# Side-chain changes in an antibody Fv against the RNA polymerase omega subunit

The starting design was an antibody Fv with no reliably predicted position on its target, the omega subunit of DNA-directed RNA polymerase from Pseudomonadota. All structures and effects on binding described here were computed rather than measured.

Target: MARVTVEDCLEHVANRFELVMVATKRARDIAVRGEQPLVEWENDKPTVVALREIAQGLITPEMLDKD

Starting design: VH: EVQLVQSGAEVKKPGSSVKVSCKASGYTFGFTFYSWVRQAPGQGLEWMGEIFTYNGRTYYAQKFQGRVTITADESTSTAYMELSSLRSEDTAVYYCARDWEGIVPFAYWGQGTLVTVSS VL: NFMLTQPHSVSESPGKTVTISCTRSSGRIKKYATQWYQQRPGSAPTTVIYRNDKKPSGVPDRFSGSIDSSSNSASLTISGLKTEDEADYYCQSTGSGPTDGVFGGGTKLTVL

In silico complex, binder last:
Amino acid sequence: MARVTVEDCLEHVANRFELVMVATKRARDIAVRGEQPLVEWENDKPTVVALREIAQGLITPEMLDKD
Amino acid sequence: EVQLVQSGAEVKKPGSSVKVSCKASGYTFGFTFYSWVRQAPGQGLEWMGEIFTYNGRTYYAQKFQGRVTITADESTSTAYMELSSLRSEDTAVYYCARDWEGIVPFAYWGQGTLVTVSS
Amino acid sequence: NFMLTQPHSVSESPGKTVTISCTRSSGRIKKYATQWYQQRPGSAPTTVIYRNDKKPSGVPDRFSGSIDSSSNSASLTISGLKTEDEADYYCQSTGSGPTDGVFGGGTKLTVL
């Protein structure tokens, strides 16, 4: 968490509620459902990995809607 | 402390429907996955489906596709499961379960609701 | 689609160690997370292992989880077995599809 901020993520999602939705779904996908992270793990928890992906614009709300 | 409290036991006739409720307390309903799992007498656990409470997106096990409907009401912190066209083999305890942080599957379980289908 | 296969029952004496297996029929065990749930008679299940080898707060150190890629299986190991460990144990995992919330058939552990 310390290495990624809400402000960084809000460049790529509309608000904090959308951030929680995208991060929750993505963390489940990489931790439980076998999806590969688009960033290095760096010994981070899945939710932090998901937040780093969002902060870099690699995971978006639109990508989750395609399910 | 999260608690999931389910509606009471029901006795149903074949061909009817049942709707079981699952109310979360001690925690906001939030953005998470709620699942429904049933257990027939003397049998194992059987996953029925889930809902993501942010957008209402549902996913159902193929066995139940077309007969199960899972919904959620954020205003009352309550999830619902409705199973239609009931048969005697649908007699089971029906559990709701909730993920923790999206990554601990079925972290919290309701007490279960016995549904008995008999003529 | 996939199946998780568990032995129907296992038994062991207090103080000993038991291992319950969970073999995955398709897809690599390492790719998908495997969970373990304990269900005592008349009670709802509770989590003892999540994501292969992690324990929720309050689960005793004598419970451990592991996976083995060569046999494509997960294992729950309970050391220092106590009579209170007598319960049914279920493994659970998913597949790539959105409808894949699969439980193993369950294992009855008897402590004699």

Residues were numbered sequentially along each chain, not by an antibody scheme. Each mutant was made from, and compared with, the best design so far, called the reference.

## Light-chain G95W and G101H

Judged against the starting design, G95W with G101H conferred improved predicted binding. The Fv now took a defined position, with CDR-L3 meeting target arginines. Light-chain Trp95 made a backbone hydrogen bond to target Arg33, and light-chain His101 hydrogen-bonded to target Arg28 and Arg33. Replacing flexible glycines may also have steadied the loop, although neither change was tested alone. Both were carried forward.

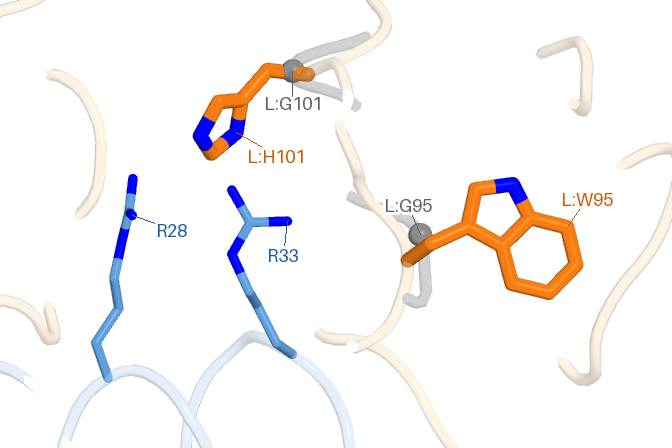
Light-chain G95W and G101H near target Arg28 and Arg33, with old side chains gray, new ones orange and target residues blue. In every panel, a dashed line is a polar contact in that particular model; the text goes by what most predictions agree on, which may be fewer bonds.

## Light-chain P98Y

There was reason to expect that P98Y made binding much weaker. Light-chain Pro98 in CDR-L3 had rested against target Asp67, whereas the mutant could not be placed reliably. Proline restricts the backbone, so it may have held a loop shape that tyrosine could not. Proline stayed.

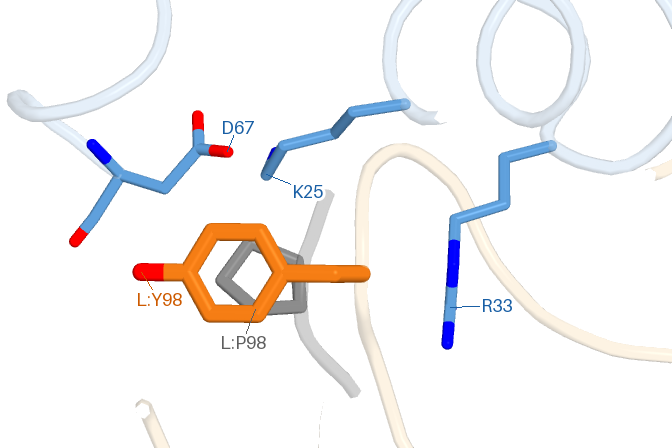
Light-chain P98Y laid onto the reference pose, with target Lys25, Arg33 and Asp67.

## Heavy-chain F52Y

After F52Y, the binder showed a loss in predicted affinity relative to the reference. Heavy-chain Phe52 in CDR-H2 had lain against Met21 and Thr24 on a target helix, and with tyrosine the binding position became uncertain. The added hydroxyl perhaps suited this partly nonpolar surface poorly. The change was dropped.

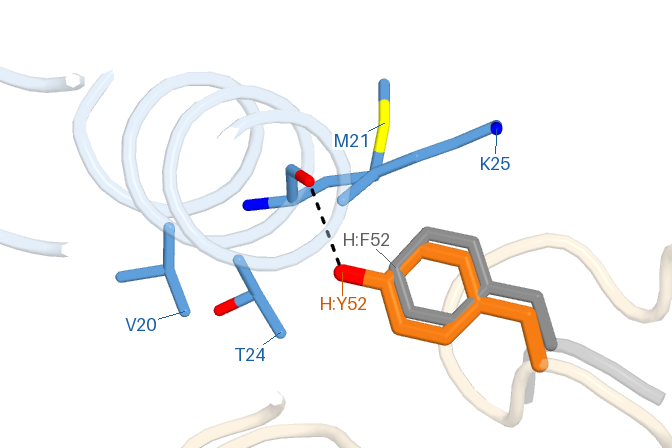
Heavy-chain F52Y with target Val20, Met21, Thr24 and Lys25.

## Heavy-chain P105F and light-chain S96E

In modelled binding, the P105F and S96E mutant underperformed the reference. Heavy-chain Pro105 in CDR-H3 had contacted target Val32, while light-chain Ser96 in CDR-L3 had hydrogen-bonded to target Arg33, backbone to backbone. No dependable complex emerged for the mutant. Either change might have distorted its loop, and neither was kept.

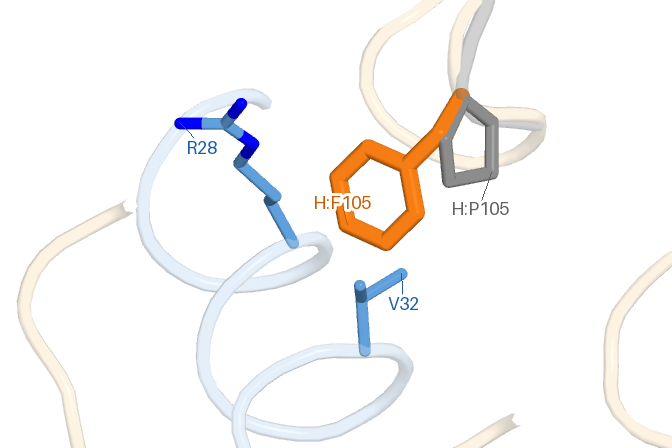
Heavy-chain P105F laid onto the reference pose, with target Arg28 and Val32.

## Light-chain K31R and Y32D

Incorporating K31R and Y32D was predicted to reduce affinity sharply. In CDR-L1, light-chain Lys31 had touched target Gly34, and light-chain Tyr32 had leaned on target Arg33. The mutant lacked a settled position. Losing an aromatic ring beside arginine was a plausible cause, but the effects could not be separated. Both changes were discarded.

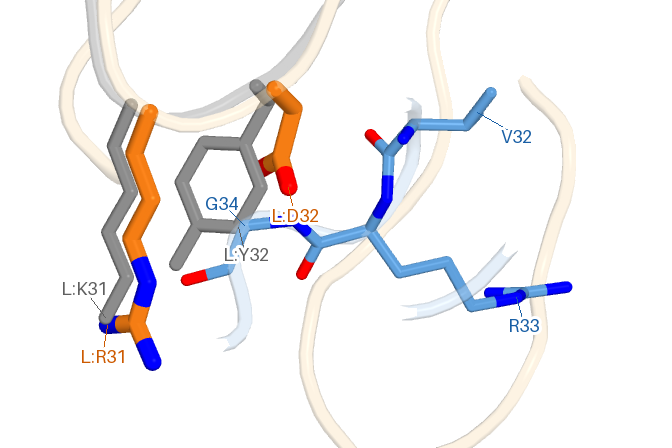
Light-chain K31R and Y32D laid onto the reference pose, with target Val32, Arg33 and Gly34.

## Heavy-chain F52W

The computed verdict on F52W was essentially unchanged binding. Heavy-chain Trp52 retained the contact with target Met21 and exchanged target Thr24 for Lys25. Tolerance of this larger ring suggested that tyrosine's difficulty had come from its hydroxyl rather than its size. The reference kept phenylalanine.

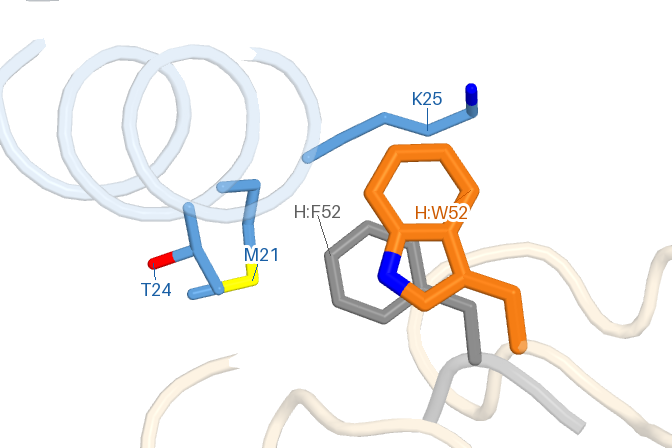
Heavy-chain F52W with target Met21, Thr24 and Lys25.

## Heavy-chain I103Y

Judged against the reference, I103Y conferred improved modelled binding. Heavy-chain Ile103 in CDR-H3 had covered target Ala27, Ala31 and Pro46. Tyrosine preserved those contacts and also reached target Lys45 and Thr47. Its broader packing apparently outweighed the loss of hydrogen bonds from light-chain Thr94, Thr99 and His101 to target Arg33. This mutant became the reference.

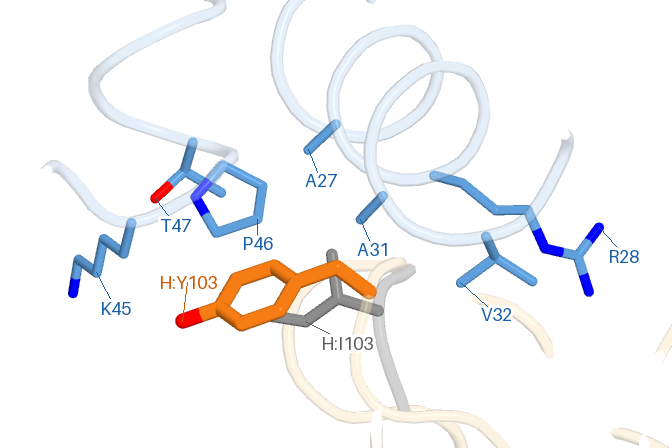
Heavy-chain I103Y with target Ala27, Ala31, Lys45, Pro46 and Thr47.

## Heavy-chain G102L and light-chain A33S

G102L with A33S was expected to make binding far weaker. Heavy-chain Gly102 in CDR-H3 had grazed target Thr24, Arg28 and Val32. Light-chain Ala33 in CDR-L1 had nestled against target Val32, with a hydrogen bond joining their backbones. The mutant had no convincing placement, perhaps because leucine crowded the helix or because serine put a polar group beside valine. Neither change was retained.

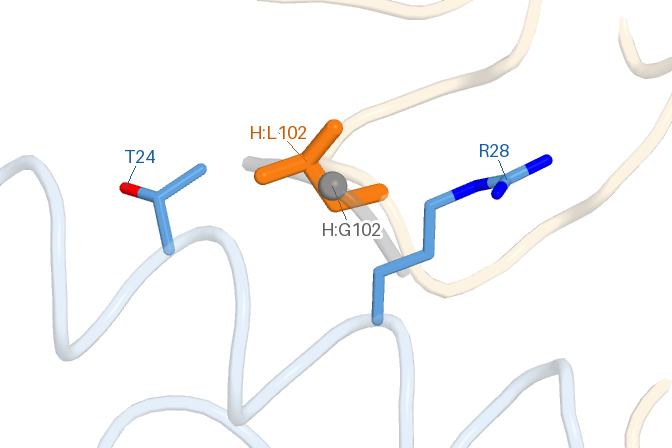
Heavy-chain G102L with target Thr24 and Arg28.

## Heavy-chain F31E and light-chain K31R

After F31E and K31R, the binder showed a large loss in computed affinity. Heavy-chain Phe31 in CDR-H1 had met target Phe17 and Val20, and light-chain Lys31 had met target Gly34, but the mutant's position was unresolved. A charge beside that hydrophobic patch may have been costly. However, K31R had now appeared in two poor mutants and could have contributed. The reference stood.

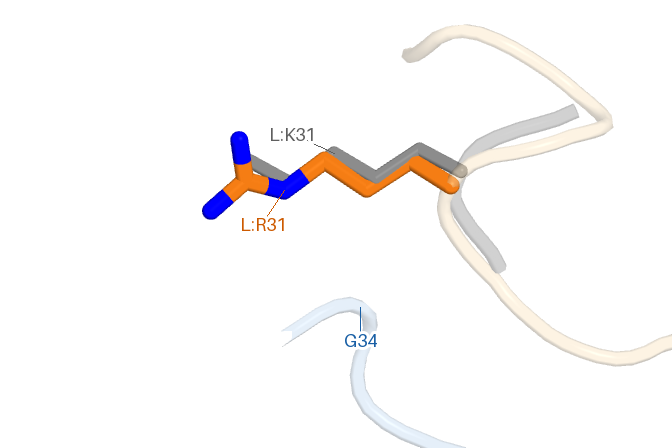
Light-chain K31R laid onto the reference pose, with target Gly34.

## Heavy-chain F33Y

The F33Y mutant outperformed the reference in predicted binding. Both the old and the new CDR-H1 ring lay against target Arg28. Elsewhere, light-chain Thr94 regained its hydrogen bond to target Arg33, while heavy-chain Phe31 lost touch with target Val20. The local contact did not explain the gain, which may have reflected a small shift across the interface. The change was carried forward.

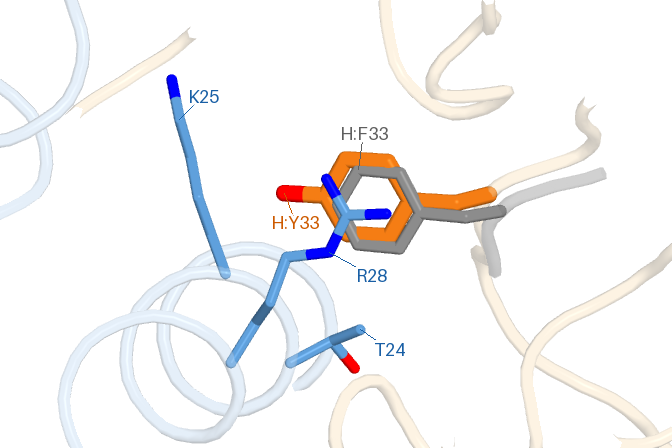
Heavy-chain F33Y with target Thr24, Lys25 and Arg28.

## Light-chain Y32Q

Incorporating Y32Q left predicted affinity about the same. Like tyrosine, light-chain Gln32 lay against target Arg33, and it added a hydrogen bond to that residue's backbone. Heavy-chain Phe31 recovered its contact with target Val20, while light-chain Lys31 left target Gly34. These gains and losses seemed to cancel, so a ring did not appear essential here. Tyrosine nevertheless stayed.

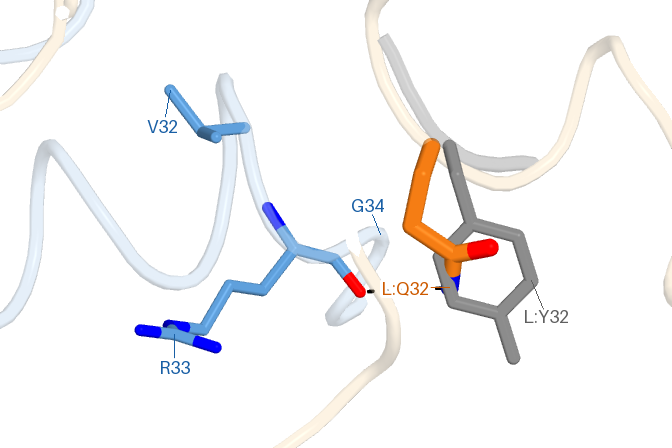
Light-chain Y32Q with target Val32, Arg33 and Gly34.

## Heavy-chain G102R

The modelled verdict on G102R was greatly reduced binding. Glycine had only brushed target Thr24 and Arg28, whereas heavy-chain Arg102 pressed against target Thr24 and hydrogen-bonded to it. Meanwhile, light-chain Trp95 and Thr99 lost their hydrogen bonds to target Arg33. Bulk here probably disturbed the wider fit despite the new local bond, a reading consistent with the earlier leucine mutant. Glycine was retained.

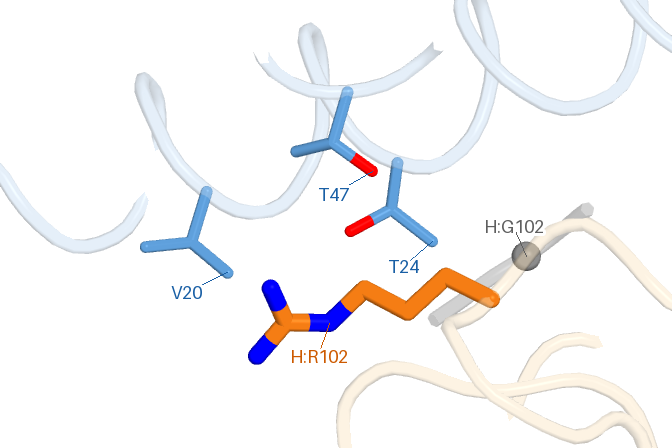
Heavy-chain G102R with target Val20, Thr24 and Thr47.

## Heavy-chain Y33R

Judged against the reference, Y33R conferred severely diminished predicted binding. Heavy-chain Tyr33 had rested on target Arg28, and the mutant found no clear position. Replacing the ring with a positive charge beside another arginine probably cost packing and introduced repulsion. The change was rejected.

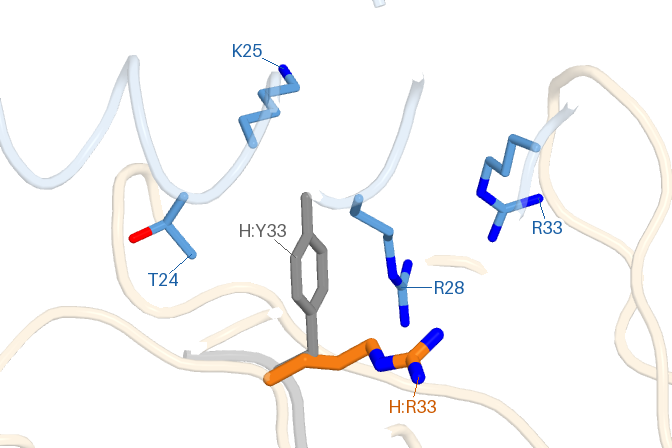
Heavy-chain Y33R laid onto the reference pose, with target Thr24, Lys25, Arg28 and Arg33.

## Heavy-chain F31G and light-chain T99P

There was reason to expect that F31G with T99P made binding stronger. Heavy-chain Phe31 had by now been touching target Phe17 and Met21, whereas glycine made no lasting contact. Light-chain Thr99 had hydrogen-bonded to target Arg33, whereas proline only skimmed target Arg28, Arg33 and Asp67. Light-chain Thr94 also lost its hydrogen bond to target Arg33.

The gains lay in CDR-H2, where heavy-chain Tyr54, Asn55 and Tyr59 newly packed against target Phe17, Met21 and Asp67, respectively. Removing the ring may have let that loop settle closer, and proline may have stiffened CDR-L3. Neither change could be credited alone, and both entered the reference.

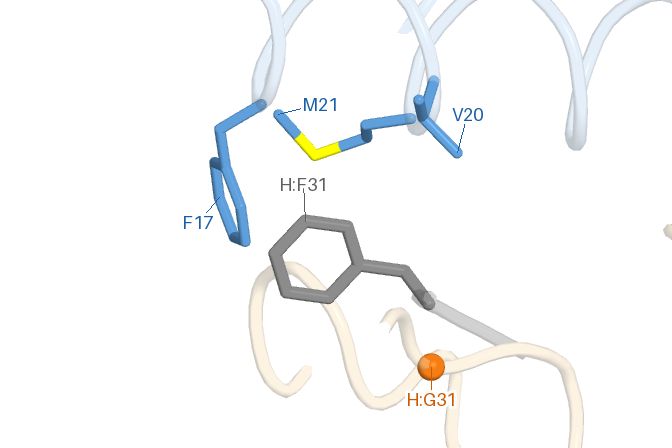
Heavy-chain F31G with target Phe17, Val20 and Met21.

## Heavy-chain Y33L and Y54E

After Y33L and Y54E, the binder showed a steep loss in expected affinity. Heavy-chain Tyr33 had contacted target Arg28, and heavy-chain Tyr54 had covered target Phe17, Val20 and Met21. Without these rings, the Fv had no trustworthy placement. Glutamate likely suited the hydrophobic patch poorly, and leucine lacked a flat face for arginine, so either could have been responsible. Both were dropped.

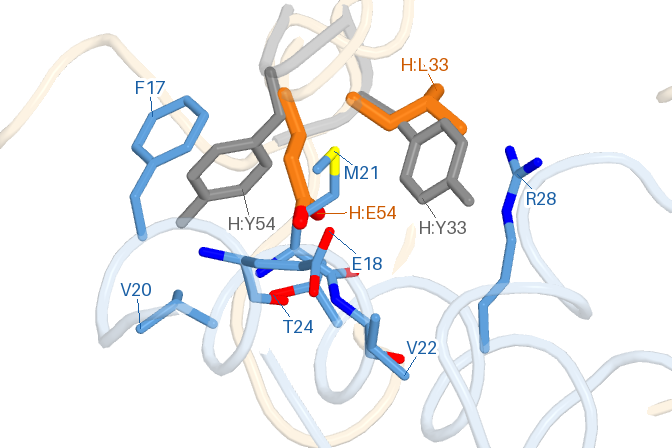
Heavy-chain Y33L and Y54E laid onto the reference pose, with target Phe17, Val20, Met21 and Arg28.

## Heavy-chain E101D and Y103Q

The E101D and Y103Q mutant underperformed the reference in computed binding. Heavy-chain Glu101 in CDR-H3 had formed a salt bridge with target Lys45 and a hydrogen bond to target Thr47. Aspartate, apparently too short, held no stable contact. Heavy-chain Gln103 retained only target Lys45 from tyrosine's broad footprint. New packing of heavy-chain Tyr33 on target Lys25, and of heavy-chain Trp100 on target Ala27 and Arg28, seemingly did not compensate. Neither change was kept.

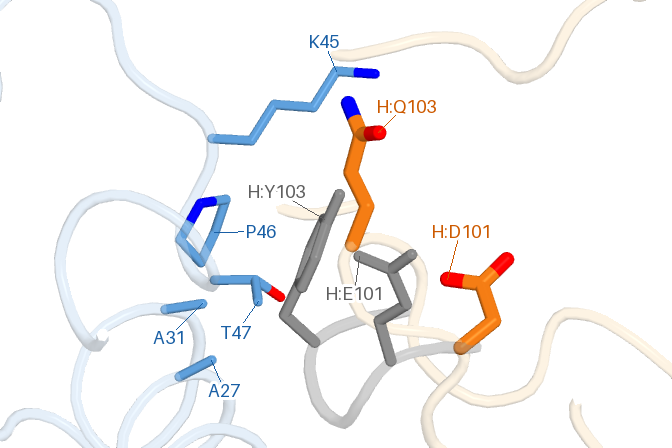
Heavy-chain E101D and Y103Q with target Ala27, Ala31, Lys45, Pro46 and Thr47.

## The final design and the target's preferences

The best design carried heavy-chain F31G, F33Y and I103Y with light-chain G95W, T99P and G101H. Its predicted binding was far better than that of the start, and its interface was modelled with confidence.

Final design: VH: EVQLVQSGAEVKKPGSSVKVSCKASGYTFGGTYYSWVRQAPGQGLEWMGEIFTYNGRTYYAQKFQGRVTITADESTSTAYMELSSLRSEDTAVYYCARDWEGYVPFAYWGQGTLVTVSS VL: NFMLTQPHSVSESPGKTVTISCTRSSGRIKKYATQWYQQRPGSAPTTVIYRNDKKPSGVPDRFSGSIDSSSNSASLTISGLKTEDEADYYCQSTWSGPPDHVFGGGTKLTVL

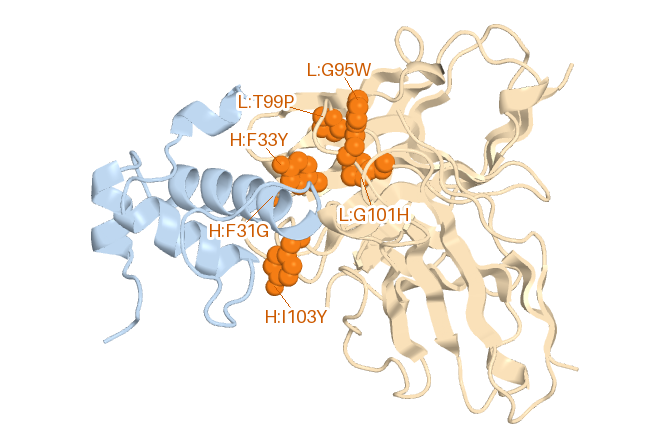
The final complex, with the target pale blue, the binder pale orange and side chains that differ from the start as orange spheres.

The predictions favored aromatic side chains along the target's helical surface: heavy-chain Tyr54 on target Phe17, Val20 and Met21, phenylalanine or tryptophan at heavy-chain 52 beside target Met21, and heavy-chain Tyr103 across target Ala27, Ala31 and Pro46. They also favored surrounding target Arg28 with the ring of heavy-chain Tyr33, salt bridges from heavy-chain Glu50 and Asp99, and a hydrogen bond from light-chain His101. Target Lys45 was met by the long acidic side chain of heavy-chain Glu101.

Around target Val32 and Arg33, the favored interface relied on backbone hydrogen bonds involving light-chain Ala33, Trp95, Ser96 and Gly97, so loop shape appeared important, including the proline at light-chain 98. The predictions argued against bulk at heavy-chain 102, positive charge at heavy-chain 33 and tyrosine at heavy-chain 52. Less certainly, because the evidence came from paired changes, they also disfavored acidic residues facing the target's hydrophobic patch.